Scientist: The target is a muconolactone Delta-isomerase family protein from Actinomycetes.

Its sequence: MEFLVSISLDLNRVPEGQREALLAAEREAALRLGAEGVIVRMWRVRGEARTVGVWRAESDGDLDAALGRLPLRPWLEVTATALEEHYADPGR

The starting nanobody, numbered sequentially along its chain: QVQLVESGGGLVQPGGSLRLSCAASGSIDRPILMGWYRQAPGEQRESVASMSASGSTKYADSVKGRFTISRDNAKNTVALQMNSLKPEDTAVYYCHAFIEDEIGPREYWGQGTQVTVSS

In silico complex, binder last:
């Protein structure tokens, strides 16, 4: 099952002394999720500190668990929309 | 490869005003956070004001209501308007940013500009 996931971060909400370390850890966690096939695609929204991506998980609960692997999760604003195949998808 | 350059520091009397500006050179297409820190002699560097990419602002309690952070969208600069200055505001002020490049987020610091509030 695939999900359209939007993630935004307001770095002002992250404790000042932890920002650099958490950003580095977030990058590493996102790369691992990508290598595992959980994050399928990801884009930065132009002009915003917001990302949009396609995530693969077996359920809403498995998606929540995957999002929980992101070190910045406590400060992220996340929306997710469950997706299904479209007949006109060129990737079918 | 971003360089941050501060300007606008100087000597001012108590109750006066200064406007600091920070210009960024290089590509800063993806700012995450931009802002200002300060350090007085013998003290730790402290956050003064910051603005996120979404436009949210945060201020140290000691400057709330007196300082205003703003961003000049056309010139890729961030500014700090400092009003009602006090001797306690005397410090070196540093421009600071987290900016995302091709590898990920990176932290940048300016060289600092002296602000002195004295009679």
């Amino acid at each position: 099952m695939e999900f359209l996931v939007s993630i935004s971060l307001d770095l002002n909400r992250v404790p000042e002394g932890q920002r650099e370390a958490l950003l580095a850890a977030e990058r590493e966690a996102a790369l691992r999720l990508g290598a595992e096939g959980v994050i399928v695609r990801m884009w930065r929204v132009r002009g915003e500190a917001r990302t949009v991506g396609v995530w693969r998980a077996e359920s809403d609960g498995d998606l929540d668990a995957a999002l929980g692997r992101l070190p910045l999760r406590p400060w992220l604003e996340v929306t997710a929309t469950a997706l299904e195949e479209h007949y006109a998808d060129p990737g079918r | 490869q971003v360089q941050l350059v501060e300007s606008g520091g100087g000597l001012v009397q108590p109750g006066g005003s200064l406007r600091l500006s920070c210009a960024a050179s290089g590509s800063i297409d993806r700012p995450i956070l931009m802002g200002w820190y300060r350090q007085a002699p013998g003290e730790q560097r402290e956050s003064v004001a910051s603005m996120s990419a979404s436009g949210s602002t945060k201020y140290a309690d000691s400057v709330k209501g007196r300082f205003t952070i703003s961003r000049d969208n056309a010139k890729n600069t961030v500014a700090l308007q400092m009003n009602s200055l006090k001797p306690e505001d005397t410090a070196v002020y540093y421009c600071h940013a987290f900016i995302e490049d091709e590898i990920g987020p990176r932290e940048y610091w300016g060289q600092g500009t002296q602000v002195t509030v004295s009679s």

Colleague: All the structures and binding outcomes here are computer predictions, not measurements.

Scientist: In the binder's CDR2, S56 hydrogen-bonds to target D10 and N12, while K58 rests against N12, near the similarly charged R19. Does S56D+K58R compromise recognition of the target?

Colleague: Yes, predicted recognition is badly compromised, and no reliable pose emerges. Aspartate may be repelled by target D10, while arginine keeps a positive charge beside R19.

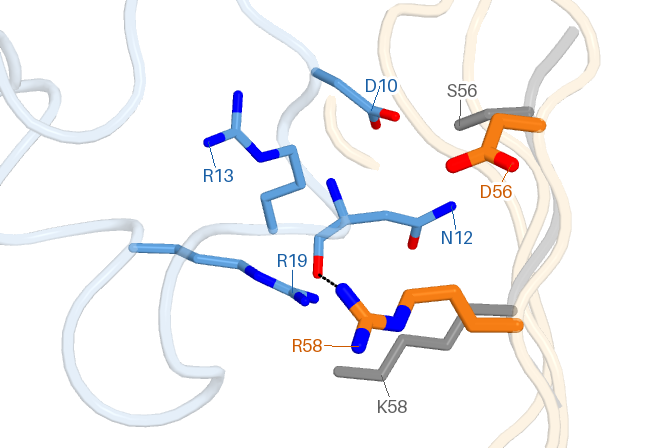
S56D+K58R near target D10, N12 and R19, with old side chains in gray, new ones in orange and target residues in blue. Each close-up shows one of several predicted models, with close polar atoms joined by dashes; the text counts only contacts that most of the models share.

Scientist: In CDR1, I32 contacts target L11, and L33 contacts L11 and R19. The backbone of I103, in CDR3, hydrogen-bonds to target R27. Were the binder to carry I32V+L33I+I103V, how would it fare?

Colleague: Likely on par with the incumbent, which stays. In a different pose, V32 meets target E48 and A49, I33 keeps L11, and V103 only grazes R27. These conservative replacements seem to trade one fit for another.

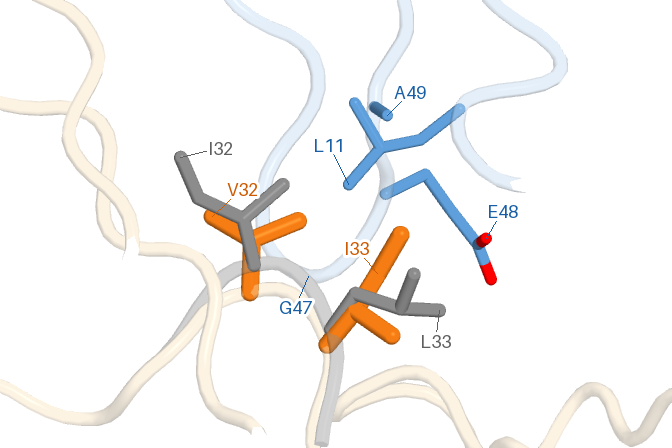
L33I+I32V near target L11, E48 and A49, with the old binder laid onto the new pose.

Scientist: Binder S52 in CDR2 just brushes target D10 and N12, the pair S56 bonds to. How do you rate S52K+S56Y?

Colleague: Very harmful, most likely. There is no dependable pose to inspect, but long or bulky side chains may not fit where the serines sit.

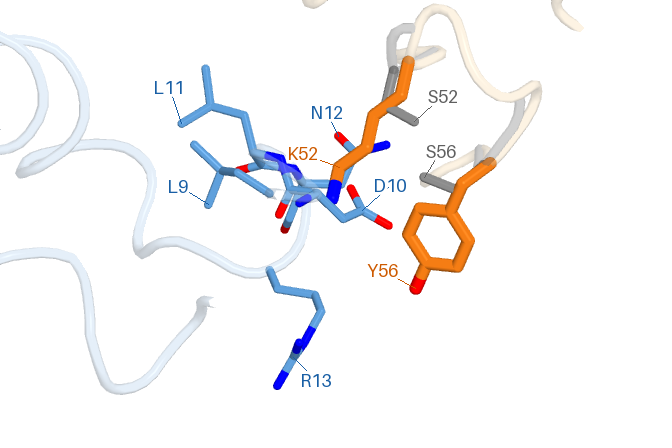
S56Y+S52K near target D10 and N12, with the variant laid onto the earlier design's pose.

Scientist: Binder L33 lies against target L11 and R19, K58 against N12, and E107 in CDR3 near the negative E20. With L33S+K58L+E107K, would binding get stronger?

Colleague: No, it is predicted to weaken sharply, with no trustworthy pose. Serine might leave target L11 poorly covered, though the replacements cannot be judged separately.

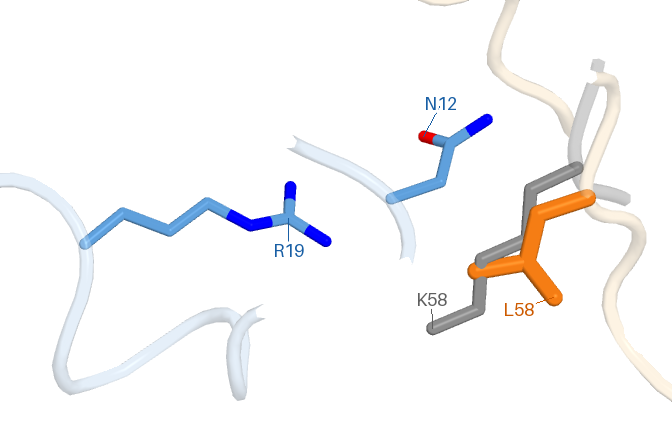
K58L beside target N12 and R19.

Scientist: F98 in CDR3 spans target L11, R19, E20 and L23, and S56 bonds to D10 and N12. Quick check on S56H+F98Q: gain, loss or wash?

Colleague: A predicted loss. The binder docks differently, with H56 hydrogen-bonding to target E48 and Q98 keeping only L11. Glutamine probably cannot match the ring's broad nonpolar face.

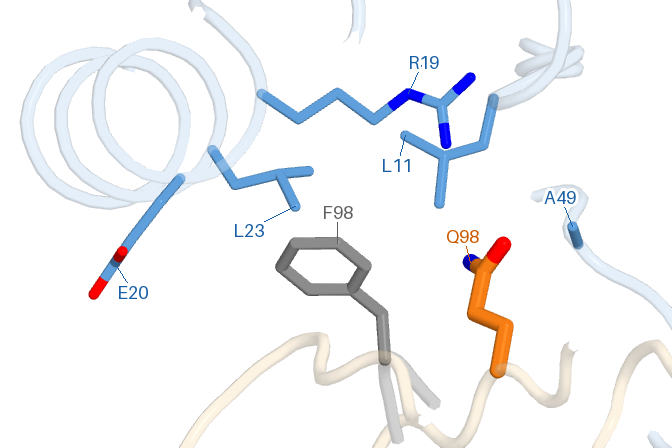
F98Q with target L11, R19, E20 and L23.

Scientist: In CDR1, D29 has no stable contact, and R30 presses against target R44, also positive. P105 in CDR3 contacts target L23. Does D29F+R30V+P105I impair binding?

Colleague: No, predicted binding improves, and this candidate becomes the incumbent. F29 lies against target R44, V30 against G47, and I105 against L23. Relieved repulsion and added nonpolar contact plausibly outweigh the loss of S56's side-chain bond to N12 and F98's contact with E20.

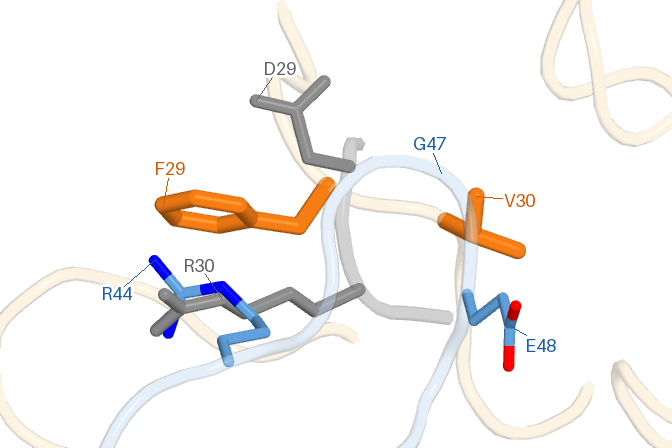
R30V+D29F near target R44, G47 and E48, with the old binder laid onto the new pose.

Scientist: Binder P31 in CDR1 makes no lasting contact, and F98 now covers target L11, R19 and L23. Does P31I+F98Y compromise recognition?

Colleague: No, predicted recognition improves, so both replacements join the incumbent. Y98 covers the same residues, I31 has no steady partner, and S56 regains its bond to target N12. The contacts at the replaced positions don't explain the gain.

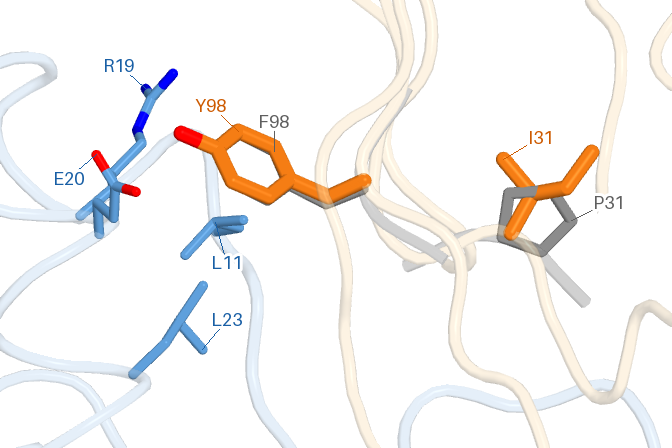
F98Y+P31I with target L11, R19, E20 and L23.

Scientist: Besides Y98 on that patch, the binder has I103 grazing target R27 and I105 against L23. How would Y98T+I103S+I105S fare?

Colleague: Likely worse than the incumbent. T98 retains only target L11, S105 scarcely reaches L23, and S103 still grazes R27. Small polar side chains probably leave the helix's nonpolar surface uncovered.

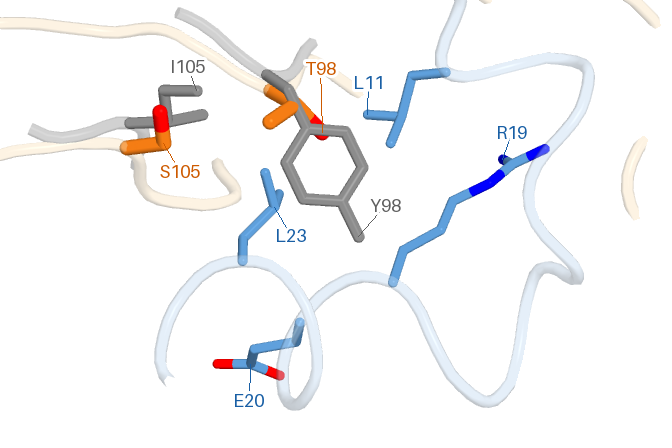
Y98T+I105S with target L11, R19, E20 and L23.

Scientist: In the incumbent, F29 lightly touches target G47, Y98 covers L11, R19 and L23, and I103 brushes R27. Your rating of F29L+Y98G+I103G?

Colleague: Severely harmful, most likely. L29 reaches target R44 and G103 still brushes R27, but G98 hardly meets even L11. Despite new CDR3 contacts elsewhere, S56 loses its side-chain bonds to D10 and N12, and binder E100 its salt bridge to R44. Removing the ring and loosening the loop with glycines may unsettle the wider interface.

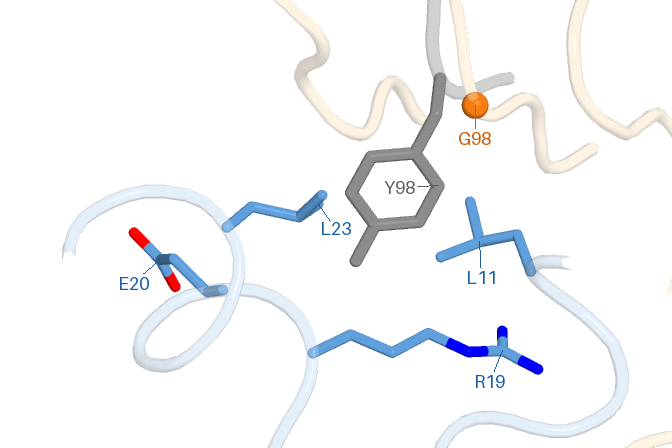
Y98G with target L11, R19, E20 and L23.

Scientist: Binder V30 now sits against target E48, while F29 skims G47. Would F29L+V30Y make binding stronger?

Colleague: No, it is expected to weaken. L29 skims target R44, while Y30 contacts R44, E48 and A49 and hydrogen-bonds to the backbone of the latter two. However, binder I32 loses A49 and L33 loses N12, so tyrosine may gain its contacts by displacing neighbors.

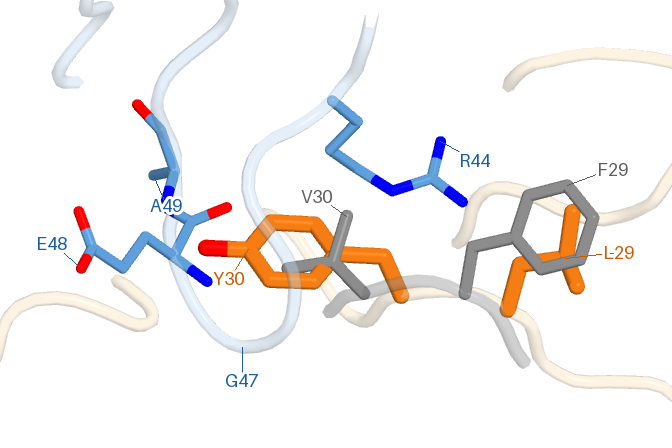
V30Y+F29L near target R44, G47, E48 and A49.

Scientist: Binder L33 contacts target L11 and N12, and K58 sits near the positive R19. L33I+K58L: gain, loss or wash?

Colleague: A loss, by prediction. I33 keeps the same partners, and L58 only brushes target N12. Removing a like-charge pairing sounds helpful, and the contacts don't show why this candidate falls behind.

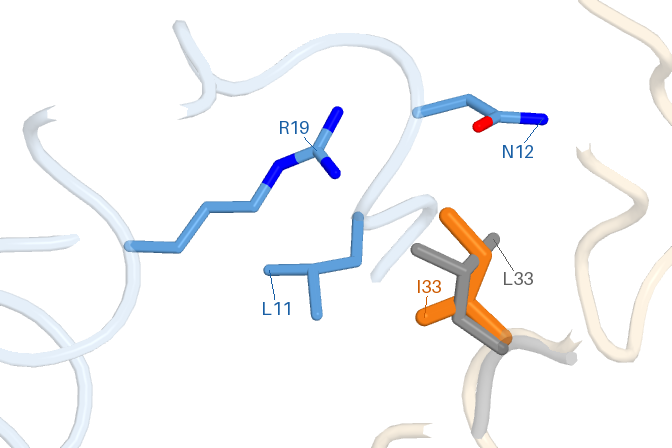
L33I with target L11, N12 and R19.

Scientist: S54 in CDR2 grazes target D10, and S56 bonds to D10 and N12. Does S54R+S56L impair binding?

Colleague: Yes, modelled binding is impaired. R54 forms a salt bridge with target E77, and binder S52 gains a bond to D10. L56 lies against D10 and R13 and keeps the backbone bond to N12. It has no hydroxyl, though, and the lost side-chain bonds may matter more than these additions.

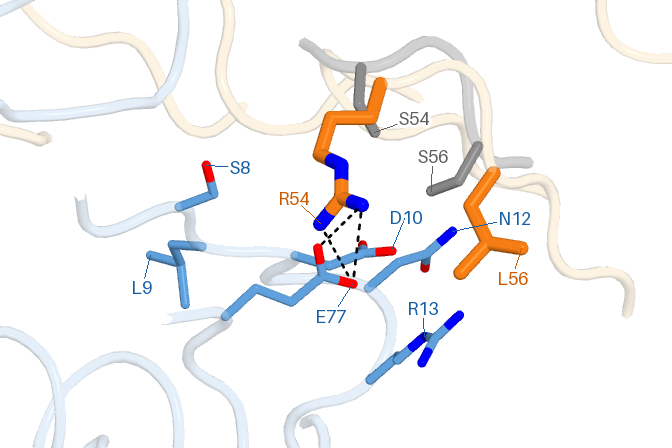
S56L+S54R near target D10, N12, R13 and E77.

Scientist: Binder V30 rests on target E48, and I105 on L23. Does V30S+I105L compromise recognition?

Colleague: Yes, heavily, according to the prediction. S30 has no stable contact, L105 hardly reaches target L23, and S56 loses its side-chain bond to N12. Valine and isoleucine both branch close to the backbone, a shape that may suit these spots.

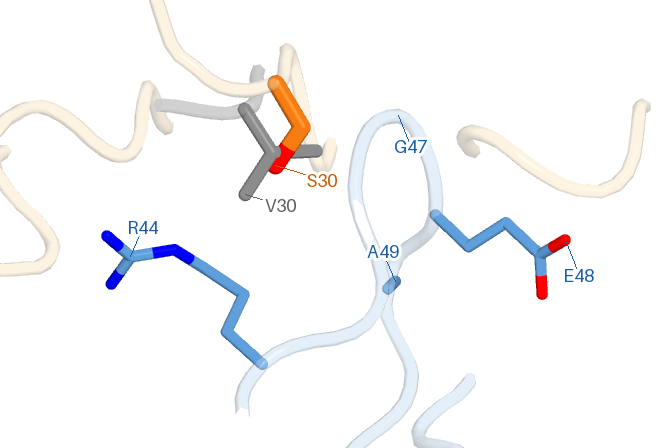
V30S near target R44, G47, E48 and A49.

Scientist: With binder L33 on target L11 and N12, and S56 bonded to D10 and N12, how would L33F+S56R compare?

Colleague: Likely far worse than the incumbent. F33 adds contact with target R19, and R56 forms a salt bridge with D10. But arginine also approaches the positive R13 and gives up the bonds to N12, which may be a poor exchange.

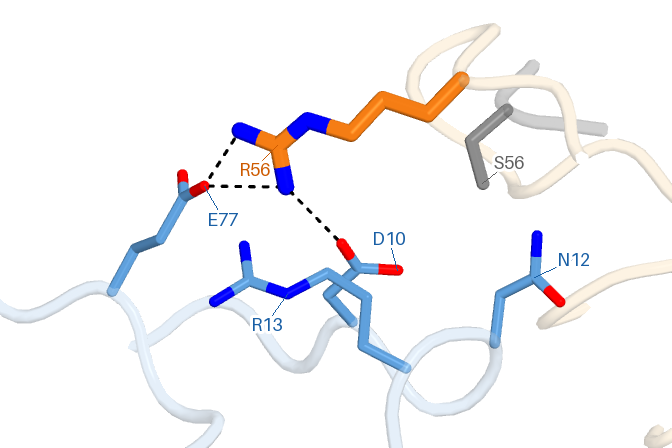
S56R with target D10, N12, R13 and E77.

Scientist: T57 in CDR2 just touches target N12, and V30 contacts E48. How would you rate V30Q+T57S?

Colleague: Strongly harmful, most likely. Q30 only skims target R44 and G47, and S57 has no steady contact. The pose shifts: framework Y37 gains bonds to target N12 and R19, and I32 reaches R44, but I32 leaves L11, and L33 and S50 lose contacts with N12. Valine may help hold CDR1 in place.

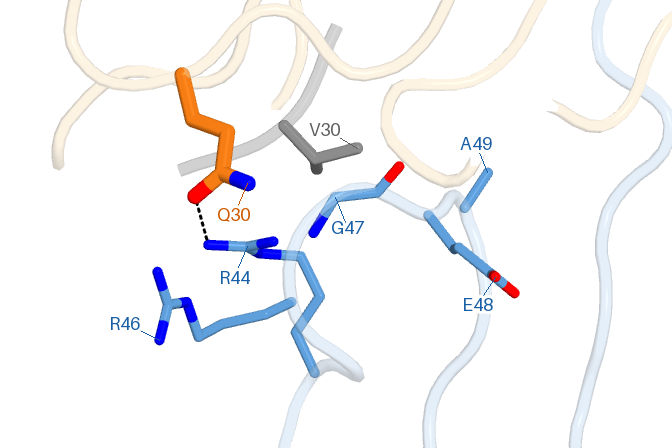
V30Q near target R44, G47 and E48.

Scientist: Binder I103 grazes target R27, and E107 sits near E20, another negative charge. With I103D+E107R, would binding get stronger?

Colleague: Yes, it is predicted to strengthen, making this the incumbent. R107 lies against target E20 and forms a salt bridge, D103 still only grazes R27, and binder S52 gains a bond to D10. Turning repulsion into attraction is the likeliest reason, although E107R is never tried alone.

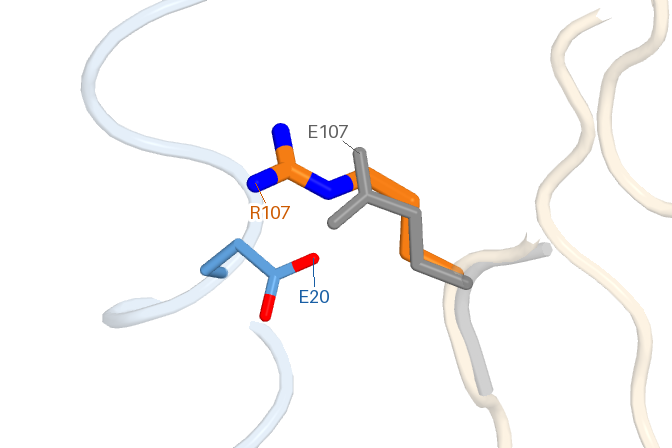
E107R beside target E20.

Scientist: E100 in CDR3 forms a salt bridge with target R44, and S56 bonds to D10 and N12. S56K+E100Y: gain, loss or wash?

Colleague: A large predicted loss. K56 bridges to target D10 and keeps the backbone bond to N12, and Y98 gains a bond to E20. But Y100 merely rests on R44, and S52 loses D10. The new bridge probably cannot repay the old one together with the serines' hydrogen bonds.

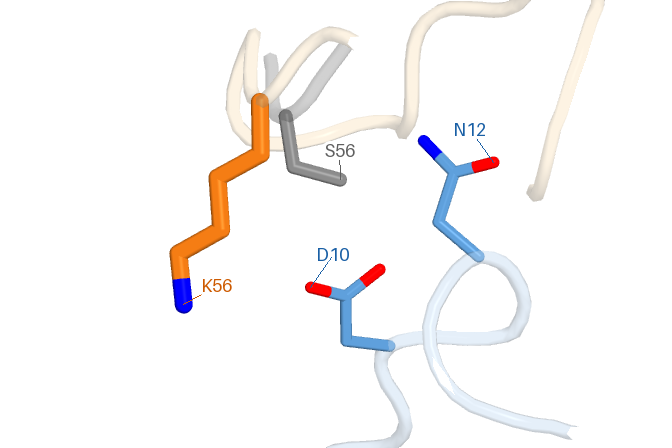
S56K with target D10 and N12.

Scientist: Binder V30 contacts target G47 and E48, and S50 in CDR2 makes side-chain and backbone hydrogen bonds with N12. Does V30K+S50Y impair binding?

Colleague: Yes, predicted binding is greatly impaired, and no credible pose remains. Tyrosine may crowd target N12, while lysine would return a positive charge to the neighborhood of R44.

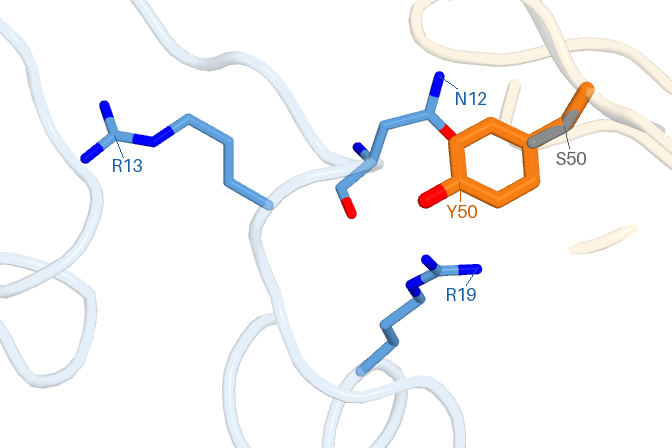
S50Y near target N12, R13 and R19, with the variant laid onto the earlier design's pose.

Scientist: Which design comes out best overall?

Colleague: The one carrying D29F+R30V+P31I+F98Y+I103D+P105I+E107R. Its interface is modelled with confidence, and it is predicted to bind far better than the starting nanobody.

Its sequence: QVQLVESGGGLVQPGGSLRLSCAASGSIFVIILMGWYRQAPGEQRESVASMSASGSTKYADSVKGRFTISRDNAKNTVALQMNSLKPEDTAVYYCHAYIEDEDGIRRYWGQGTQVTVSS

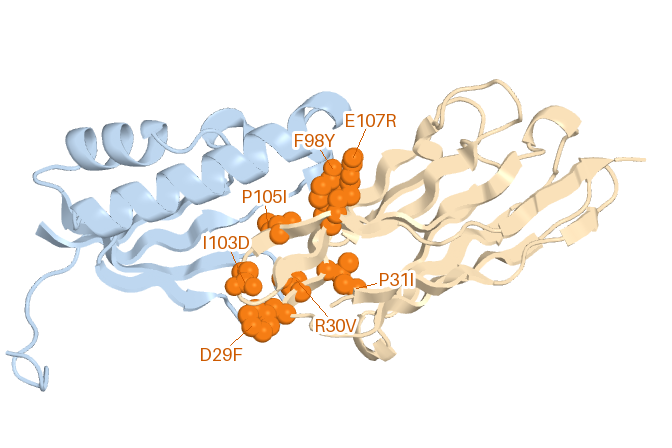
The whole final complex, with the target in pale blue, the binder in pale orange and side chains that differ from the start as orange spheres.

Scientist: So what does this target want from a binder?

Colleague: The predictions favor small hydrogen-bonding side chains facing target D10 and N12, supplied by binder S50, S52 and S56. Every candidate replacing S56 does worse, even with a new salt bridge. They also favor nonpolar cover for target L11 and L23: binder I32 and L33, an aromatic ring at 98, and isoleucine at 105. Along the target's R44 to A49 stretch, the preferred pair is binder F29 with a compact V30.

Binder E100 opposite target R44 and R107 opposite E20 supply complementary charges, while framework Y37 hydrogen-bonds to target E16. The predictions argue against enlarging the CDR2 serines, stripping the ring from 98, or making 30 polar or bulky. Because the replacements always come in groups, each preference for a single position remains an inference.